Fitting a minibinder to an MmcQ/YjbR family protein

Tryptophan rings, methionines and the charged tips of lysine and arginine all share one patch of this target, an MmcQ/YjbR family DNA-binding protein from Holdemanella. A binder has to cover the greasy groups while leaving the polar ones with partners or access to water. Every structure and outcome here is computed, and none has been checked by experiment.

The target sequence: MFFASDQANRIANLIYERYGVKPDFPWKDDNGVFRHLDNNKWFSLIMYVSLDALLKNGDSHMLNIMNVKIDISKRDELYEIKGIYPAFHMNHKTWISVVLDDTICDYKIIELIQSSFDLTK

The starting binder, 75 residues long and our first baseline: MKYYGLTEEQKKEVKELLEKLKKEGVLPSDVSDISFVFILGNEVVIVDDDANEFKIDKNSSEDAQKLFDLIEKLQ

Co-folded model of the target and the binder:
Amino acid sequence: MFFASDQANRIANLIYERYGVKPDFPWKDDNGVFRHLDNNKWFSLIMYVSLDALLKNGDSHMLNIMNVKIDISKRDELYEIKGIYPAFHMNHKTWISVVLDDTICDYKIIELIQSSFDLTK
Amino acid sequence: MKYYGLTEEQKKEVKELLEKLKKEGVLPSDVSDISFVFILGNEVVIVDDDANEFKIDKNSSEDAQKLFDLIEKLQ
Repeated sequence: MFFASDQANRIANLIYERYGVKPDFPWKDDNGVFRHLDNNKWFSLIMYVSLDALLKNGDSHMLNIMNVKIDISKRDELYEIKGIYPAFHMNHKTWISVVLDDTICDYKIIELIQSSFDLTK
Repeated sequence: MKYYGLTEEQKKEVKELLEKLKKEGVLPSDVSDISFVFILGNEVVIVDDDANEFKIDKNSSEDAQKLFDLIEKLQ
């Protein structure tokens, strides 16, 4: 168990089952990076942030989010989904943030991860 | 974890220093746009648009030191 939320830990387990990848924690905290084993390129990042930091809405609730790389042609469509937002502290052009609070089901999140994995190969 | 969100002005300063570092050979010339930038220890870590990670030791040159100091101030 690496993360605060149940969904984040389920996703980390599914990433391991699918790709053989465990997260590393370069900041020595609970924010984890998922990398391709062969070239160390980043395909996902799970962080622990406040909702206010993500949305600027004054809500101090803490949650896990996941950043993944996306096909830019899909970005506007993805932003229509509740729980998907411009990437926290990363380039908004080609990355998104996904809340890991069960707003979006695990299988949809894995589809987003697979797309990021393919885009960052 | 330290996050470095950059304003457009700060992005310009960072890009100028990165171009100097490319010319000095400290950074590969094919590094693309920055997706993420942060500090670990004595290094600036850059993740570019191709998701490649690059590490720049602050002691590599005067421009590397300037970049490190700039990113450190932005937290």

Mutations always refer to the binder. The first step combines K2P and A51Q. Loop residue Lys2 has no lasting contact, while Ala51, on the third strand, nestles against the target's Lys41, Trp42 and Thr120 and forms a backbone hydrogen bond with Trp42. Predicted affinity falls, and the pair is dropped. The complex cannot be modelled reliably; glutamine may crowd a small space, or proline may distort the loop.

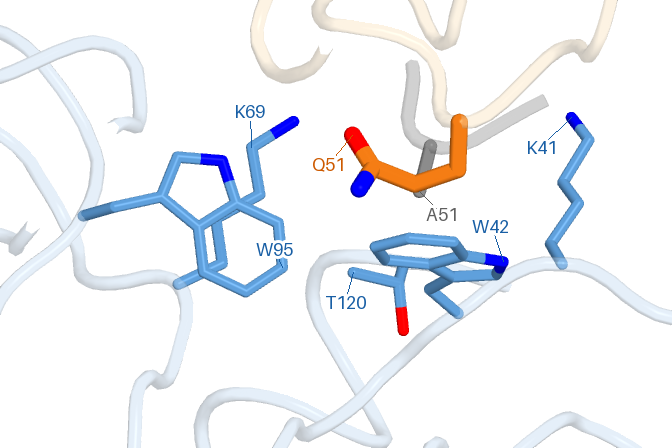
A51Q near the target's Lys41, Trp42 and Thr120, with the old side chain in gray, the new one in orange and target residues in blue. Throughout, dashed lines are the polar contacts of just the one model drawn; the text goes by what most predictions agree on, which may be fewer bonds.

Next come M1F and F38H. Met1 touches the target's Trp27, Asn31 and Met47, and Phe38, on the first strand, rests on target Trp27 and Trp42. The pair is predicted to weaken binding and is discarded. No dependable placement emerges, though polar histidine is plausibly a poorer neighbor for the tryptophans.

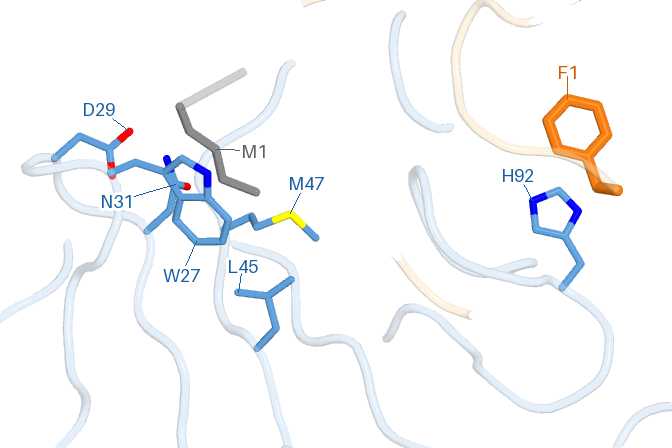
M1F, laid onto the earlier design's pose, near the target's Trp27, Asn31 and Met47.

F38Y and A51E revisit the binder residues beside the target's Trp27 and Trp42. This variant comes out behind in the prediction, so the baseline stays. Its position on the target is uncertain. Burying either a hydroxyl or a carboxylate could be costly.

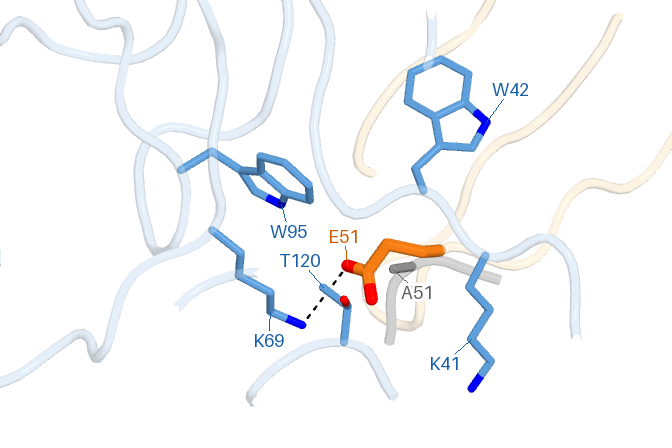
A51E beside the target's Lys41, Trp42 and Thr120.

F36I and E53I follow. First-strand Phe36 contacts the target's Trp27, Trp42, His89 and Met90; third-strand Glu53 forms a salt bridge to target Arg35 and a hydrogen bond to Trp42. Predicted affinity falls sharply, and both are rejected. There is no trustworthy model to inspect, but isoleucine cannot supply glutamate's polar bonds, and its branching may fit poorly at position 36.

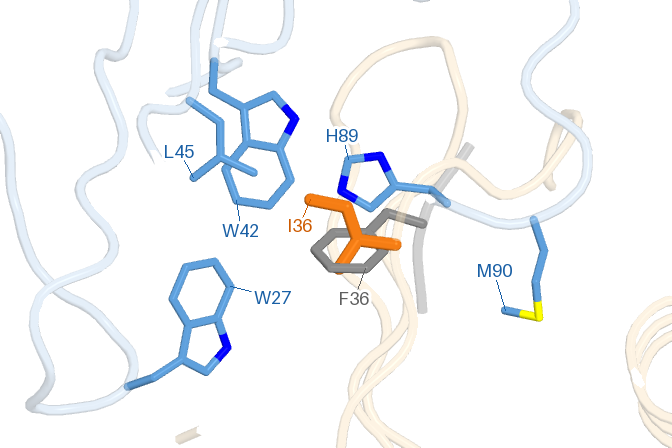
F36I among the target's Trp27, Trp42, His89 and Met90.

The next step pairs F36L with I34L, in a loop where isoleucine just grazes the target's Asn91. Predicted binding is about the same, and the baseline stands. Leu36 keeps target Trp42 and Met90 but loses Trp27 and His89, while Leu34's backbone bonds to Asn91. An aromatic ring seems dispensable at position 36.

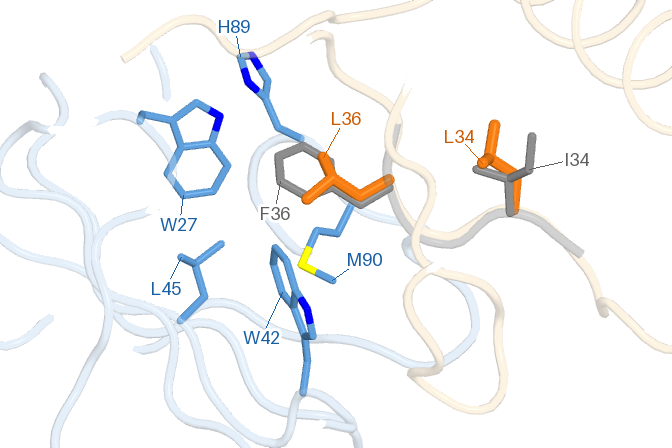
F36L and I34L, with the target's Trp27, Trp42, His89 and Met90.

G5D and S35D each introduce an acid. Loop residue Gly5 brushes the target's His89, and first-strand Ser35 bonds to the backbone of target Asn91 and to Trp95. Predicted affinity rises, making this the new baseline. Asp35 keeps those bonds and adds a salt bridge to target Lys69 and hydrogen bonds to Asn91 and Thr94, while the binder's Asp49 gives up its salt bridge to Lys69 and bond to Thr94. Asp5 makes no steady contact, so Asp35's fit among hydrogen-bond donors is the likelier cause.

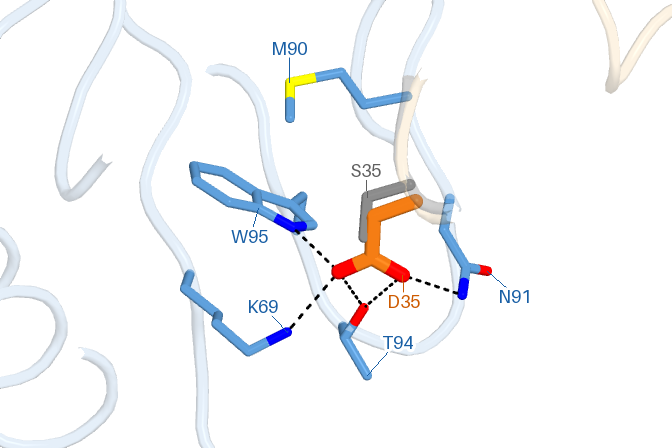
S35D with the target's Lys69, Asn91, Thr94 and Trp95.

Y4G and N52S shrink two side chains: loop residue Tyr4 lies on the target's Met90 and Asn91, and third-strand Asn52 on target Lys41. The pair is expected to enhance affinity and is carried forward. Both new residues make only glancing contact, but the binder's Tyr3 gains a backbone hydrogen bond with target His89. Glycine's flexibility may let the two backbones line up.

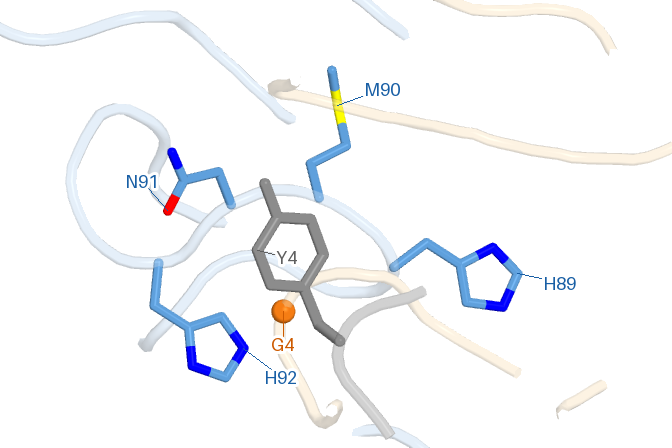
Y4G beside the target's His89, Met90, Asn91 and His92.

Now come L40M and D49N. Leu40, on the first strand, covers the target's Pro26 and Trp27, and loop residue Asp49 bonds to target Lys69 through its backbone. Predicted binding is weaker, and neither is kept. Asn49 preserves that bond, but Met40 loses Trp27 and the binder's Asp50 loses a salt bridge to target Lys41. Poorer packing and the missing charge could both contribute.

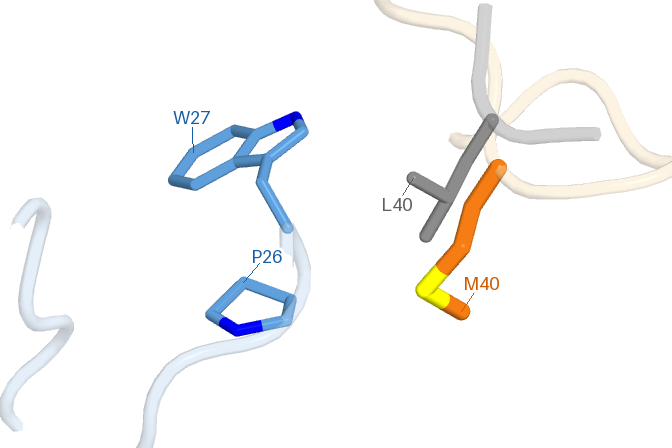
L40M next to the target's Pro26 and Trp27.

F38L and A51F replace the ring on the target's Trp27 and Trp42 and the methyl group on its Thr120. Predicted affinity drops steeply, and the baseline holds. The binder has no reliable placement. As with glutamine and glutamate, a larger residue at position 51 may obstruct backbone pairing with target Trp42, although each came with another mutation.

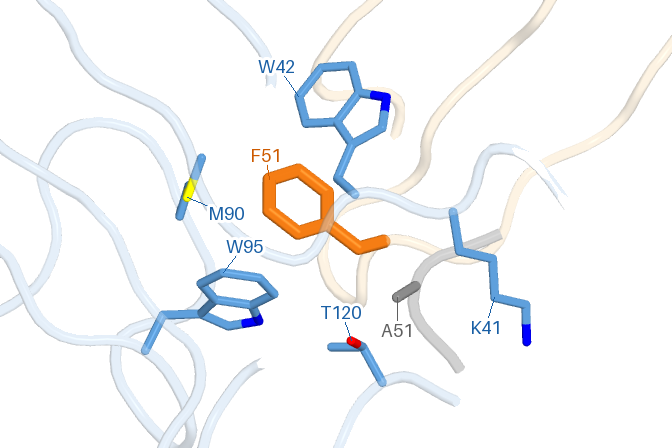
A51F near the target's Lys41, Trp42 and Thr120.

L40R alone changes the leucine lying across the target's Pro26 and Trp27. It is predicted to weaken binding greatly and is set aside. Like methionine, arginine touches only Pro26. Leucine's compact branches probably suit these rings better than a long, flexible chain, especially a charged one.

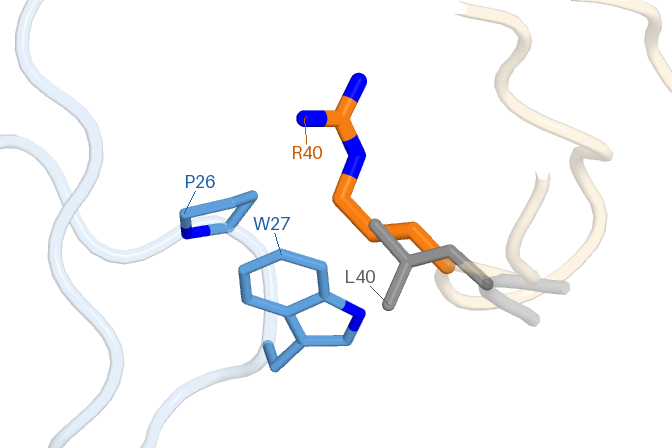
L40R beside the target's Pro26 and Trp27.

K2Y is then tried with F38L. Lys2 by now leans on the target's His89, and Phe38 still spans target Trp27 and Trp42. The variant comes out far behind in the prediction and is dropped. Tyr2 adds contacts with target Met90 and Asn91, but Leu38 loses Trp42 and the binder's Tyr3 loses its backbone bond to His89. The added contacts apparently cannot offset those losses.

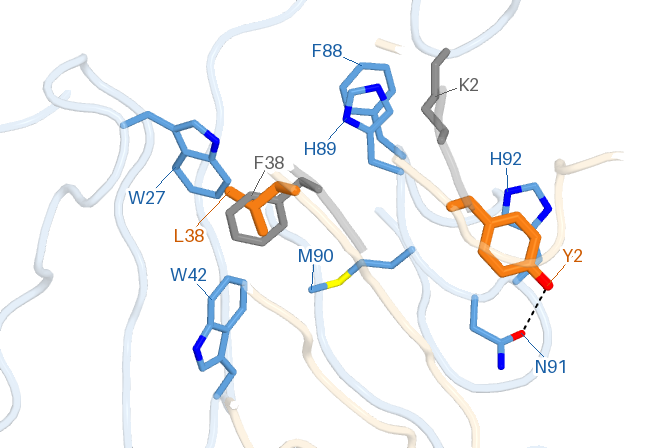
K2Y and F38L, with the target's Trp27, Trp42, His89, Met90 and Asn91.

Y3W enlarges the loop residue whose backbone pairs with the target's His89. Predicted binding is stronger, and this becomes the baseline. Trp3 retains the bond and also settles against target Asn91, so its broader ring probably adds useful surface without disturbing the backbone.

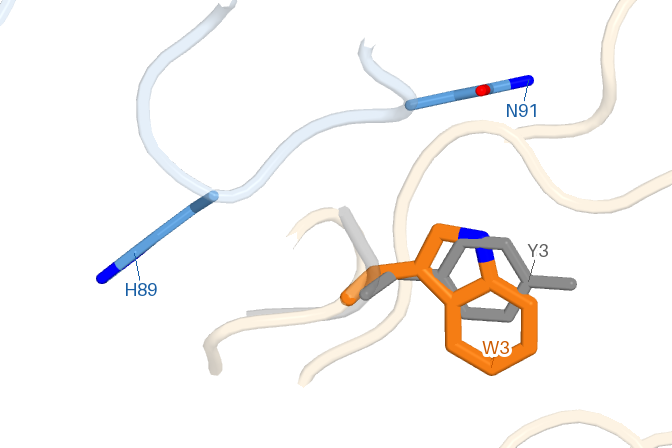
Y3W with the target's His89 and Asn91.

K2I and V26K alter two loop residues: Lys2 touches the target's His89, while Val26 has no regular partner. Predicted affinity is essentially unchanged, and neither is adopted. Ile2 still meets His89 and Lys26 stays clear of the target, consistent with a neutral exchange.

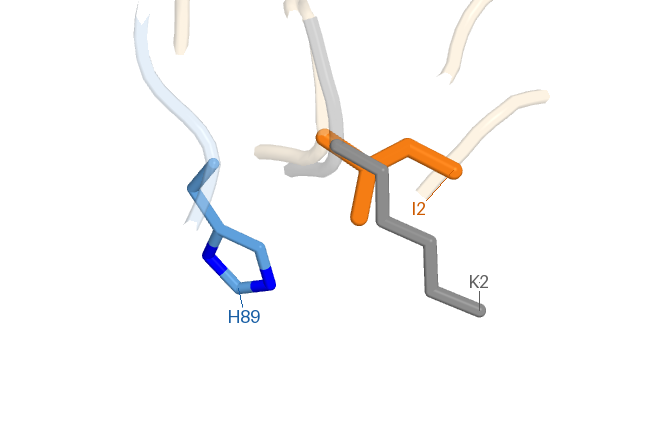
K2I beside the target's His89.

Another step joins K2I, at that same contact, with F36L, whose phenylalanine sits among the target's Trp27, Trp42, His89 and Met90. Together they are predicted to strengthen binding, and both enter the baseline. Leu36 gives up only Trp27, Ile2 scarcely reaches His89, and the binder's Met1 now rests on Trp27 and His89. Leucine may leave room for methionine, but each mutation was neutral in an earlier pairing, so neither earns sole credit.

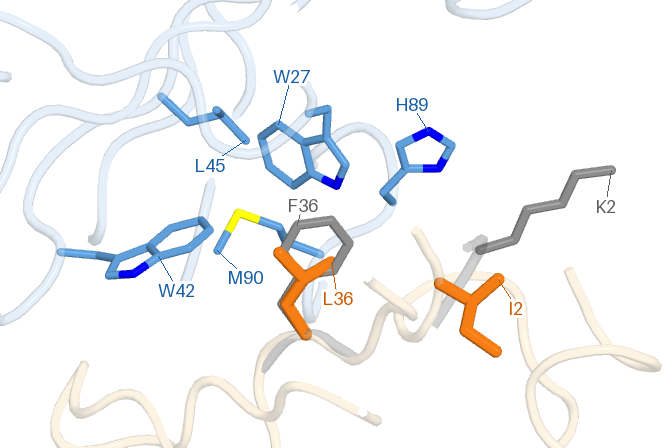
F36L and K2I, with the target's Trp27, Trp42, His89 and Met90.

I46V and D48A trim second-strand residues that make no sustained target contact. The prediction is level with the baseline, which is retained. The new residues also stay off the interface. Elsewhere, the binder's Asp33 gains a salt bridge to target Lys93 while its Asp49 and Asp50 lose theirs, so gains and losses may cancel.

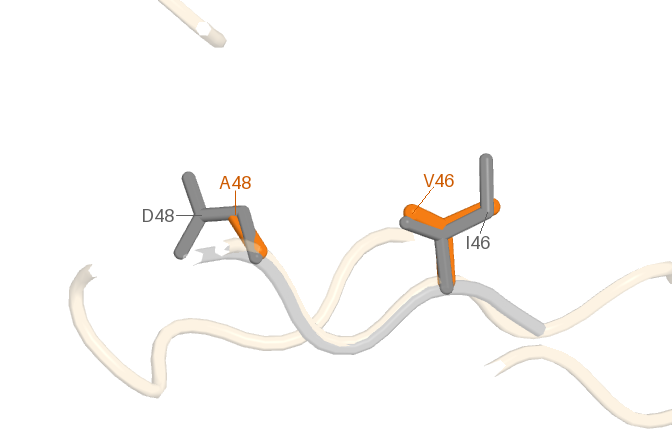
I46V and D48A, with no target residue near enough to draw.

S32T, in a loop, and L74V, in the second helix, also change residues away from the target. The pair is expected to reduce affinity substantially and is rejected. Neither new side chain engages the target, and the contacts do not explain the drop. The binder's own fold may suffer, since valine is a poorer helix former than leucine.

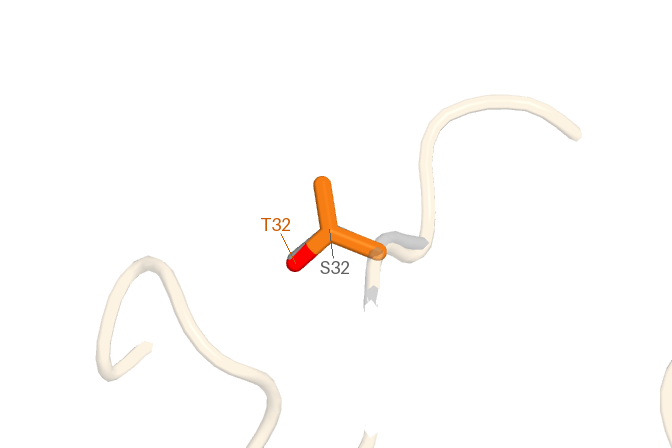
S32T, with no target residue near enough to draw.

D50N and E53P remove two acids. Loop residue Asp50 pairs with the target's Lys41, and Glu53 with its Arg35 and Trp42. Predicted affinity falls, leaving the baseline in place. Asn50 only skims Lys41 and Thr120, Pro53 touches Trp42 without a hydrogen bond, and the binder's Asp49 loses its salt bridge to target Lys69. Lost charge pairing is the likely cost.

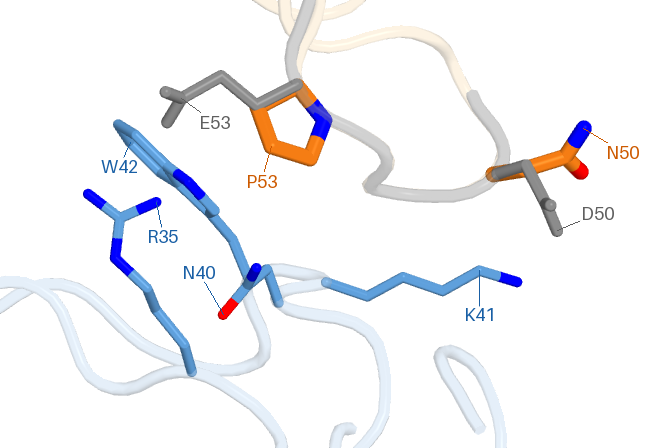
E53P and D50N near the target's Arg35, Lys41 and Trp42.

The best design carries K2I, Y3W, Y4G, G5D, S35D, F36L and N52S. It has a confidently modelled interface and comes out far ahead of the start in the prediction.

Its sequence: MIWGDLTEEQKKEVKELLEKLKKEGVLPSDVSDIDLVFILGNEVVIVDDDASEFKIDKNSSEDAQKLFDLIEKLQ

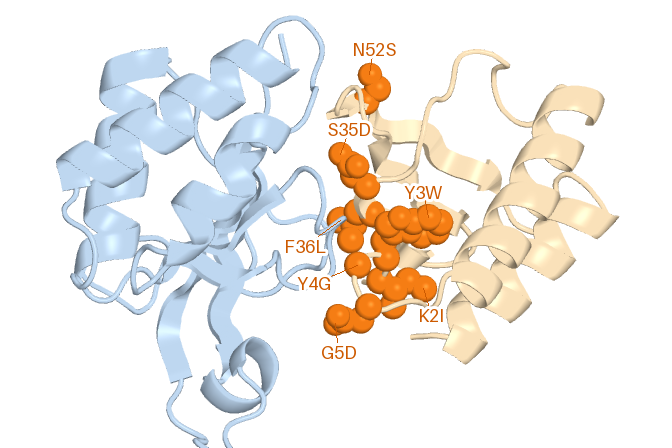
The final complex, with the target in pale blue, the binder in pale orange and side chains that differ from the start as orange spheres.

For this target, the predictions favor a hydrophobic center on the binder: Leu36, Phe38, Leu40 and Val47, with help from Met1, covering the target's Pro26, Trp27, Trp42 and Met90. Around it they favor acids, with binder Asp35 and Asp49 at target Lys69, Asp50 at Lys41 and Glu53 at Arg35. Backbone pairing holds the edges, where binder Trp3 and Gly4 meet target His89, Asp35 meets Asn91 and Ala51 meets Trp42. A large aromatic suits position 3, and a small residue appears to suit positions 4 and 51.

The predictions argue most directly against arginine at binder position 40. From paired mutations, they also discourage replacing Phe38, enlarging Ala51, neutralizing the interface acids and assuming that residues off the interface are free to change.